Reading a nanobody interface with a MerR family regulator

The target was a Pedobacter MerR family transcriptional regulator, possibly a single domain of it: METEHLVPLEIFCLYNEVEISFIYRLHEFGIVNVFKIAQQDYLLKDELADLEKMIRLHQELEINLEGLHAIKGLLEQIAILKIELKMPITAIFPDLILHN

The starting binder was a nanobody: QVQLVESGGGLVQAGDSLRLACAASGITAGIKIMGWFRQAPGKEREYIARIELFDGKTYYADSVKGRYTISRDNAKNTAYLQMNSLKPEDTANYYCAALRILGVFSPGDVKVYWGQGTQVTVSS

Predicted complex (target, then binder):
Amino acid sequence: METEHLVPLEIFCLYNEVEISFIYRLHEFGIVNVFKIAQQDYLLKDELADLEKMIRLHQELEINLEGLHAIKGLLEQIAILKIELKMPITAIFPDLILHN
Amino acid sequence: QVQLVESGGGLVQAGDSLRLACAASGITAGIKIMGWFRQAPGKEREYIARIELFDGKTYYADSVKGRYTISRDNAKNTAYLQMNSLKPEDTANYYCAALRILGVFSPGDVKVYWGQGTQVTVSS
Repeated sequence: METEHLVPLEIFCLYNEVEISFIYRLHEFGIVNVFKIAQQDYLLKDELADLEKMIRLHQELEINLEGLHAIKGLLEQIAILKIELKMPITAIFPDLILHN
Repeated sequence: QVQLVESGGGLVQAGDSLRLACAASGITAGIKIMGWFRQAPGKEREYIARIELFDGKTYYADSVKGRYTISRDNAKNTAYLQMNSLKPEDTANYYCAALRILGVFSPGDVKVYWGQGTQVTVSS
């Protein structure tokens, strides 16, 4: 796995002023992926914007981790349904990933 | 990055069975759905089947219902398409697809990855 798509977990936590243990808890609830490479932990760059919004929901709106998990699951189902509605009989799947 | 590689295609006779495999590699975290499509020469790509990875629910196009079965082996990061009672009409290039969701707040968090395809030819 190329590290150019990754951010060290410690750097993210320092920048965002959050405890590393909190990110591990988010990982346990399926909210963010954590990758271990050579005994170091990393986050995907592509997930950081979403993760930062989840952190804000927790900190500012006091949504607990179970609530964040539910929110993520419901929004994922909405994303899947939107794709299914755009799948005509001919199934034009690739047109969804590059333009939004 | 996700790479999908299909295998198991070939030339068979009507009534035969084939099992296609799609191996996922690279950064596979976030893959929520895997599916199969096919494209015959001169025709548009046709949806065949998909499997939702969390609960294992499967869905099939009417054209293959009852004859095809989709499954997944999580330990191998591989999806399978078992094709039974093959007909000449099933002749096509078969493509694996994976839907990857890394976030829920922007459209860029959702990506679809495609394999290169594997040819299935069914002779009468």

The site was mostly helical, mixing acidic residues (D46, E47, D50, E76, E84) with hydrophobic ones (M54, L75, I80, F93). The binder's CDR3 supplied much of the contact, helped by CDR1, CDR2 and the framework. Numbering is sequential along each chain and follows no antibody scheme.

All structures and binding effects here were computed, not measured, and may be mistaken. Each variant was compared with the template, the best design up to that point. Edited positions always belong to the binder, and the residues they touch to the target.

The first variant combined A29W, R50F, E52D and D109K. In CDR1, A29 had touched N33 and F35. In CDR2, R50 had formed a salt bridge with E84, while E52 lay near that same acid, and CDR3's D109 lay near D50. The combination was predicted to be damaging. It could not be placed reliably, so losing the salt bridge was only one possible cause.

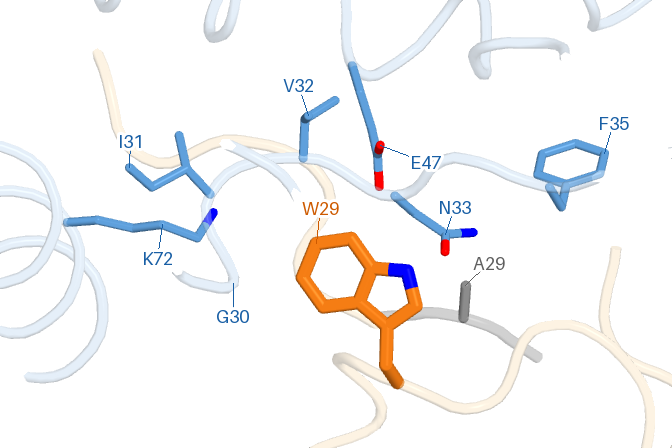
A29W near target N33 and F35, with the old side chain gray, the new one orange and target residues blue. In every panel, a dashed line is a polar contact in that particular model; only those that persist from model to model count as bonds in the text.

Next came R50K, L102Q, F105G and K111S. R50 had paired with E84, L102 had touched L44 and E47, F105 had nestled among D50, K53, M54 and L75, and K111 had met I97. Severe damage was predicted, with no dependable pose. Removing so much hydrophobic surface from CDR3 was a plausible reason.

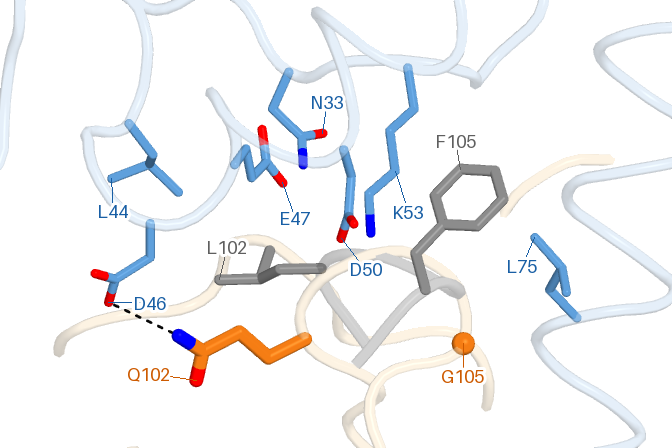
F105G and L102Q with target L44, E47, D50, K53 and L75.

A29F, P107V and V110L enlarged the residue beside N33 and F35 and changed two CDR3 positions: P107 had no lasting contact, and V110 only grazed A79, I83 and I97. This variant was predicted to be damaging. Its placement was uncertain, leaving the cause unresolved.

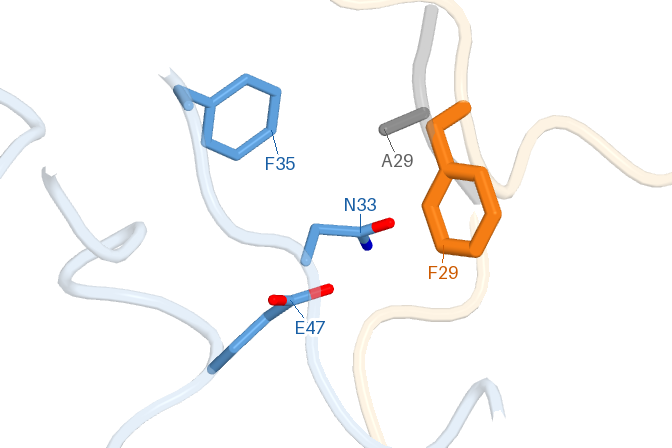
A29F with target N33, F35 and E47.

Another variant made K32H, L102F and S106D. CDR1's K32 had formed a salt bridge with E76, L102 had rested against L44 and E47, and S106 had no regular partner. The set was predicted to be advantageous and became the template. In a shifted pose, H32 lay against E76, Q77 and I80, F102 met D46, and D106 remained free. The flat rings may have fitted the surface better, though no edit could be credited alone.

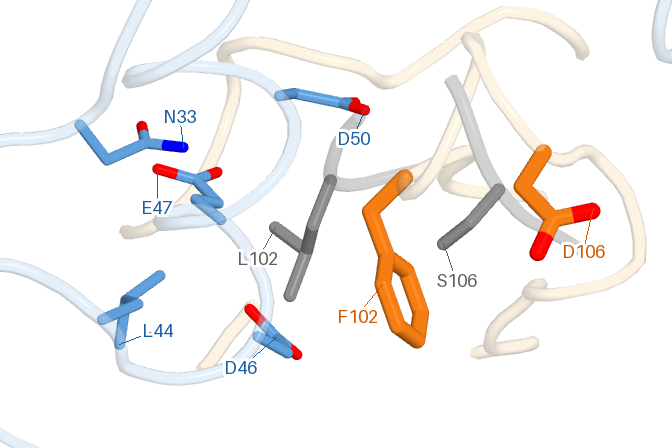
L102F and S106D with target L44, D46, E47 and D50.

E52Y, F54Y, F105N and V110R followed. E52 had brushed Q77 and I80, F54 had touched G73, L74 and Q77, and V110 had skimmed I83 and I92. F105 had occupied the pocket formed by D50, K53, M54, L57 and L75. The variant was predicted to be highly damaging and had no trustworthy pose. A small, polar asparagine probably filled that pocket poorly, although the other edits could have contributed.

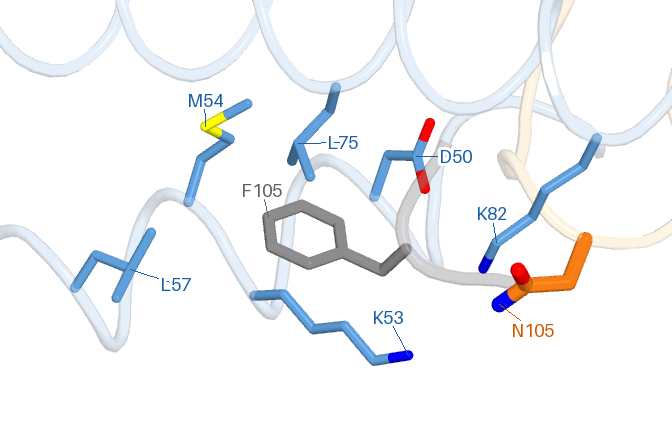
F105N laid onto the template's pose, with target D50, K53, M54, L57 and L75.

V112Y, made alone, replaced a CDR3 valine that touched F93 and L96. It was predicted to be damaging. No reliable complex emerged to show why, but the larger ring may have lacked room in this template.

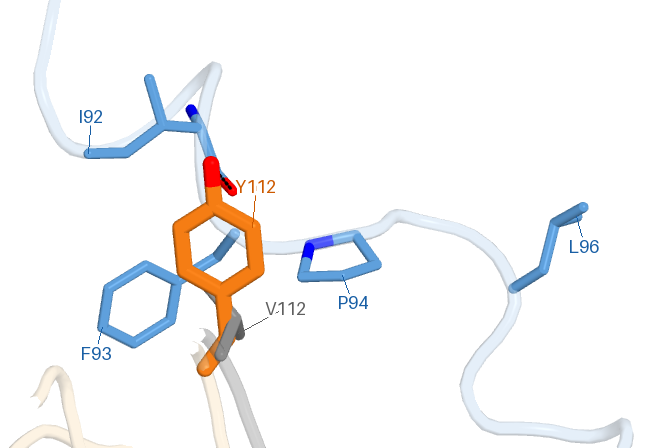
V112Y with target I92, F93, P94 and L96.

R100Q neutralized a CDR3 arginine that formed salt bridges with D46 and E47. The prediction was that this edit was damaging. Q100 found no lasting partner, the pose moved, and CDR1 lost contacts around target G30 and N33. The charge pairing had probably helped hold this arrangement.

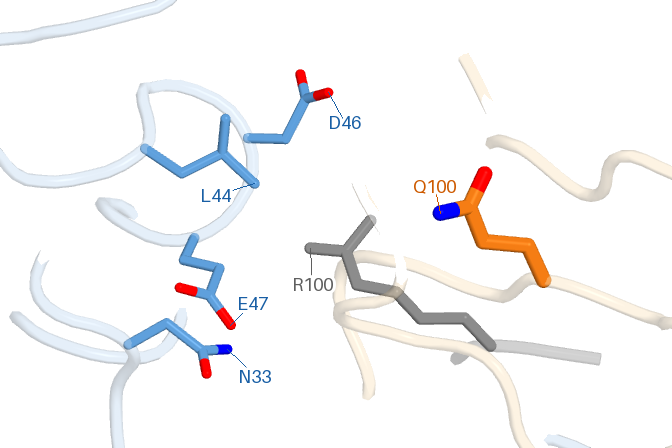
R100Q with target D46 and E47.

F105R put a positive charge where the ring had sat among D50, K53, M54, L57 and L75. This single edit was predicted to be severely damaging, and the binder could no longer be placed with confidence. Despite the acidic D50 nearby, the pocket apparently needed a hydrophobic occupant, and K53 may have repelled arginine.

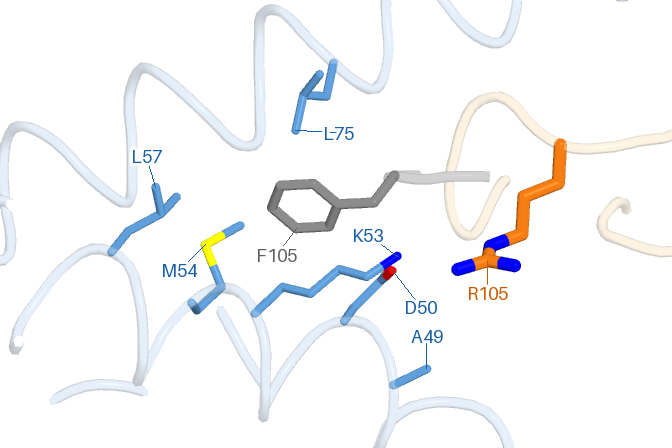
F105R laid onto the template's pose, with target D50, K53, M54, L57 and L75.

L99Y, R100I, I101A and P107N all lay in CDR3. L99 had touched I89 and F93, R100 had paired with D46 and E47, I101 had met E76 and I80, and P107 had grazed K82. Together they were predicted to be damaging. The pose shifted: Y99 touched I92 instead, I100 had no steady partner, A101 kept only E76, and N107 still grazed K82. Lost hydrophobic contact and charge pairing could both have mattered.

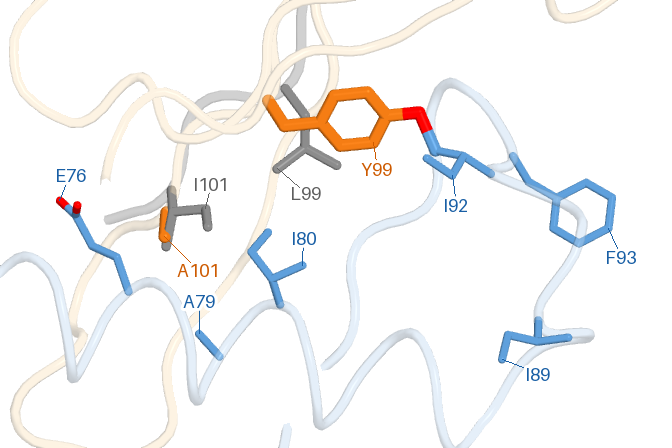
L99Y and I101A with target E76, I80, I89, I92 and F93.

P107G altered only the proline at the edge of K82. It was predicted to be advantageous and was carried forward. G107 itself merely brushed A79 and K82, but the backbone of binder F105 regained a hydrogen bond to D50, and H32 formed one to E76, although the R50 salt bridge to E84 was lost. Glycine's flexibility may have let the loop settle better.

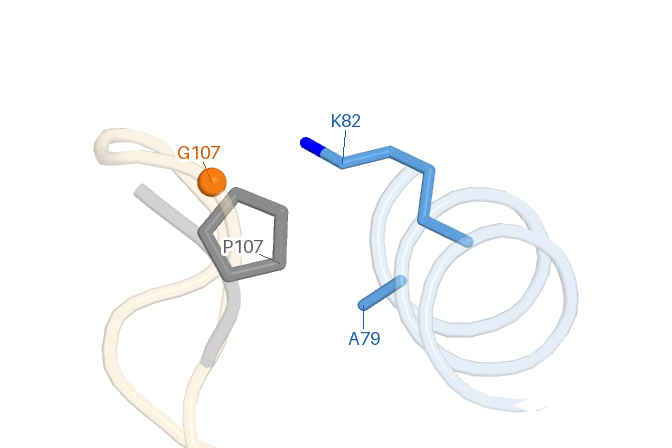
P107G with target A79 and K82.

V104Y enlarged a CDR3 valine that touched L75 and E76 and hydrogen-bonded to D50 through its backbone. Modelling predicted a damaging effect. Tyrosine kept those contacts and also reached M54 and K72, but CDR1 lost its backbone hydrogen bonds to N33. The extra bulk may have disturbed the fit elsewhere.

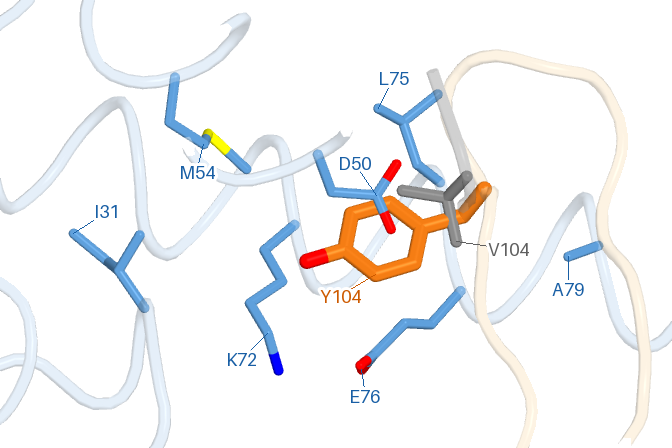
V104Y with target D50, M54, K72, L75 and E76.

D55N, L99I, R100Q and V112Y were then combined. CDR2's D55 had no regular partner, L99 touched F93, R100 paired with D46 and E47, and V112 now only skimmed F93. This variant was predicted to be advantageous and became the template. The pose shifted, with Y112 against I92, F93 and L96, I99 still on F93, and the R50 salt bridge to E84 restored. N55 and Q100 had no steady partners. R100Q and V112Y had each been damaging alone in an earlier template, so their effects apparently depended on the surrounding loop and pose.

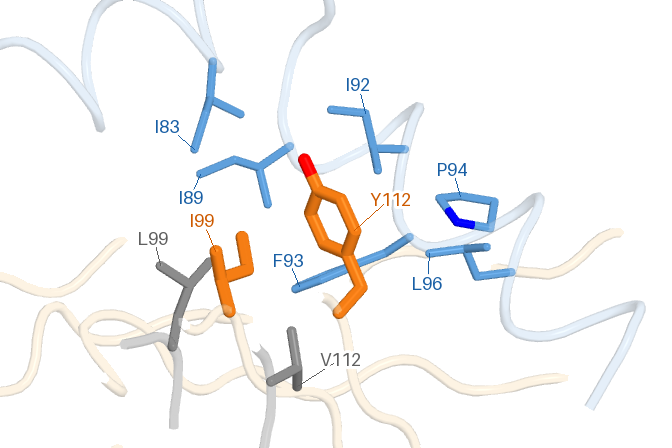
V112Y and L99I with target I92, F93 and L96.

H32K, V104I and Y112I changed the residues lying against E76, against L75 and E76, and against I92, F93 and L96, respectively. The trio was predicted to be damaging. K32 paired with E76 but approached the like-charged K72, I104 also reached K72, and I112 kept only I92. Repulsion and thinner coverage of the F93 patch were both plausible causes.

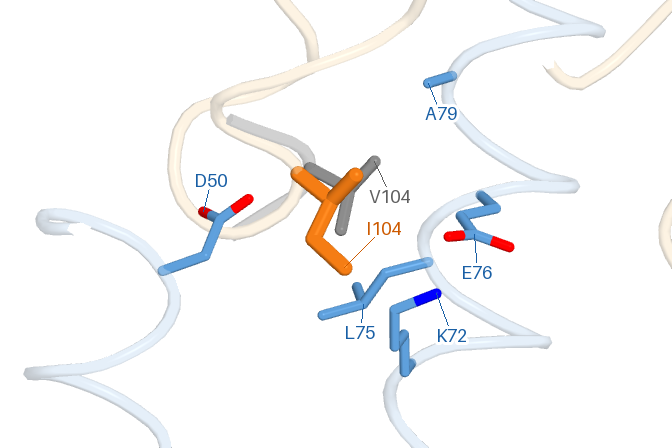
V104I with target D50, K72, L75 and E76.

The next variant carried H32N, A97L, G103H and V104R. H32 had touched E76, A97 had touched F93, and the backbones of G103 and V104 had bonded to D50, with the valine beside L75 and E76. It was predicted to be very damaging. N32 hydrogen-bonded to E76, L97 lost F93, and H103 bonded to the D46 backbone instead of D50. R104 formed salt bridges with D50 and E76 but lay near K72. The new polar contacts apparently could not repay the loss of a close fit.

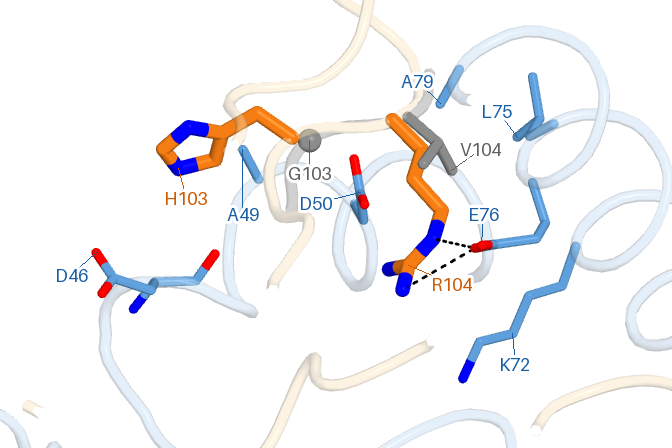
V104R and G103H with target D46, D50, K72, L75 and E76.

V104P, F105W, D106N and Y112P were tried together. V104 and F105 had both touched L75 and bonded to D50 through their backbones, D106 had paired with K53 while lying near D50, and Y112 had covered I92, F93 and L96. A strongly damaging effect was predicted, without a credible pose. Proline lacks the backbone NH that could bond to D50, and tryptophan may have overfilled the pocket, but neither effect was isolated.

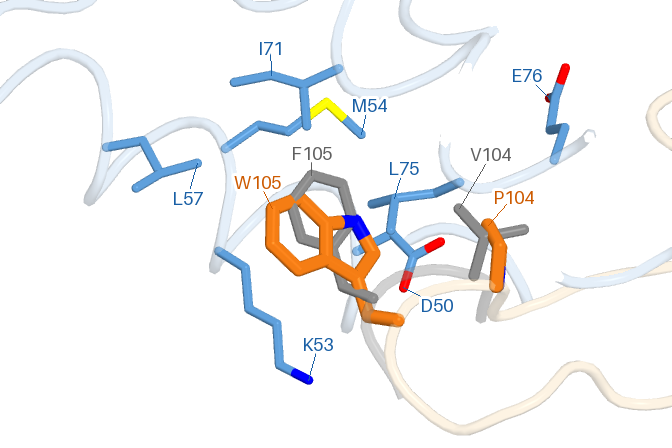
F105W and V104P with target D50, K53, M54, L57, I71 and L75.

V104K alone replaced the valine beside L75 and E76. It was predicted to be damaging. Lysine kept those contacts and added a salt bridge with D50, yet the binder's backbone hydrogen bonds from G103 to D50 and G107 to K82 disappeared. As with tyrosine, a larger side chain seemed to unsettle contacts elsewhere.

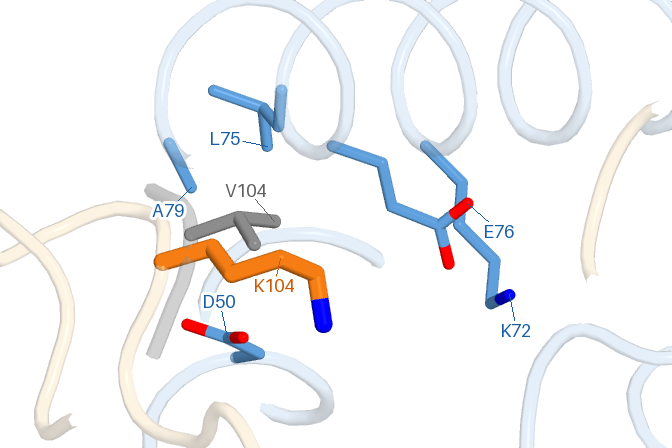
V104K with target D50, K72, L75 and E76.

The best design overall carried K32H, D55N, L99I, R100Q, L102F, S106D, P107G and V112Y. It was predicted to be far better than the start, with moderate confidence in its modelled interface: QVQLVESGGGLVQAGDSLRLACAASGITAGIHIMGWFRQAPGKEREYIARIELFNGKTYYADSVKGRYTISRDNAKNTAYLQMNSLKPEDTANYYCAAIQIFGVFDGGDVKYYWGQGTQVTVSS

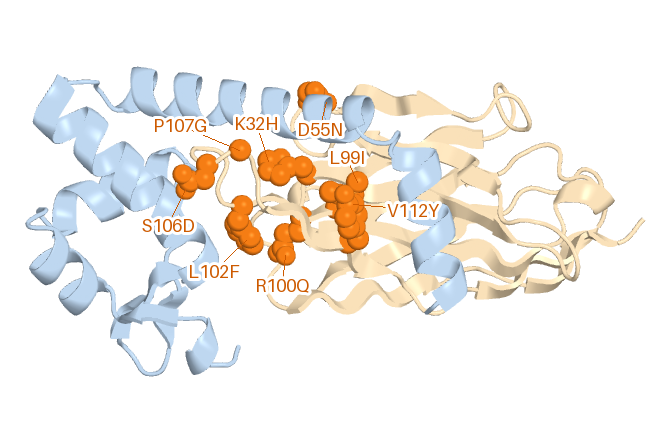
The final complex, with the target pale blue, the binder pale orange and side chains that differ from the start as orange spheres.

For this target, the predictions favored a CDR3 whose backbone at positions 103 to 105 hydrogen-bonded to D50, with phenylalanine at 105 in the pocket of target M54, L57, I71 and L75. They favored compact valine at 104 and flexible glycine at 107. A second hydrophobic patch, around target F93, was covered by binder F37, A97, I99, Y112 and W114, although tyrosine at 112 depended on context. Salt bridges from binder R45, R50, D106 and K111 to target D95, E84, K53 and D46 completed the model, but none was tested alone.

The predictions argued against replacing F105, especially with a charge, and against bulk or charge at 104. A salt bridge gained at the expense of the loop's backbone hydrogen bonds appeared to be a poor trade.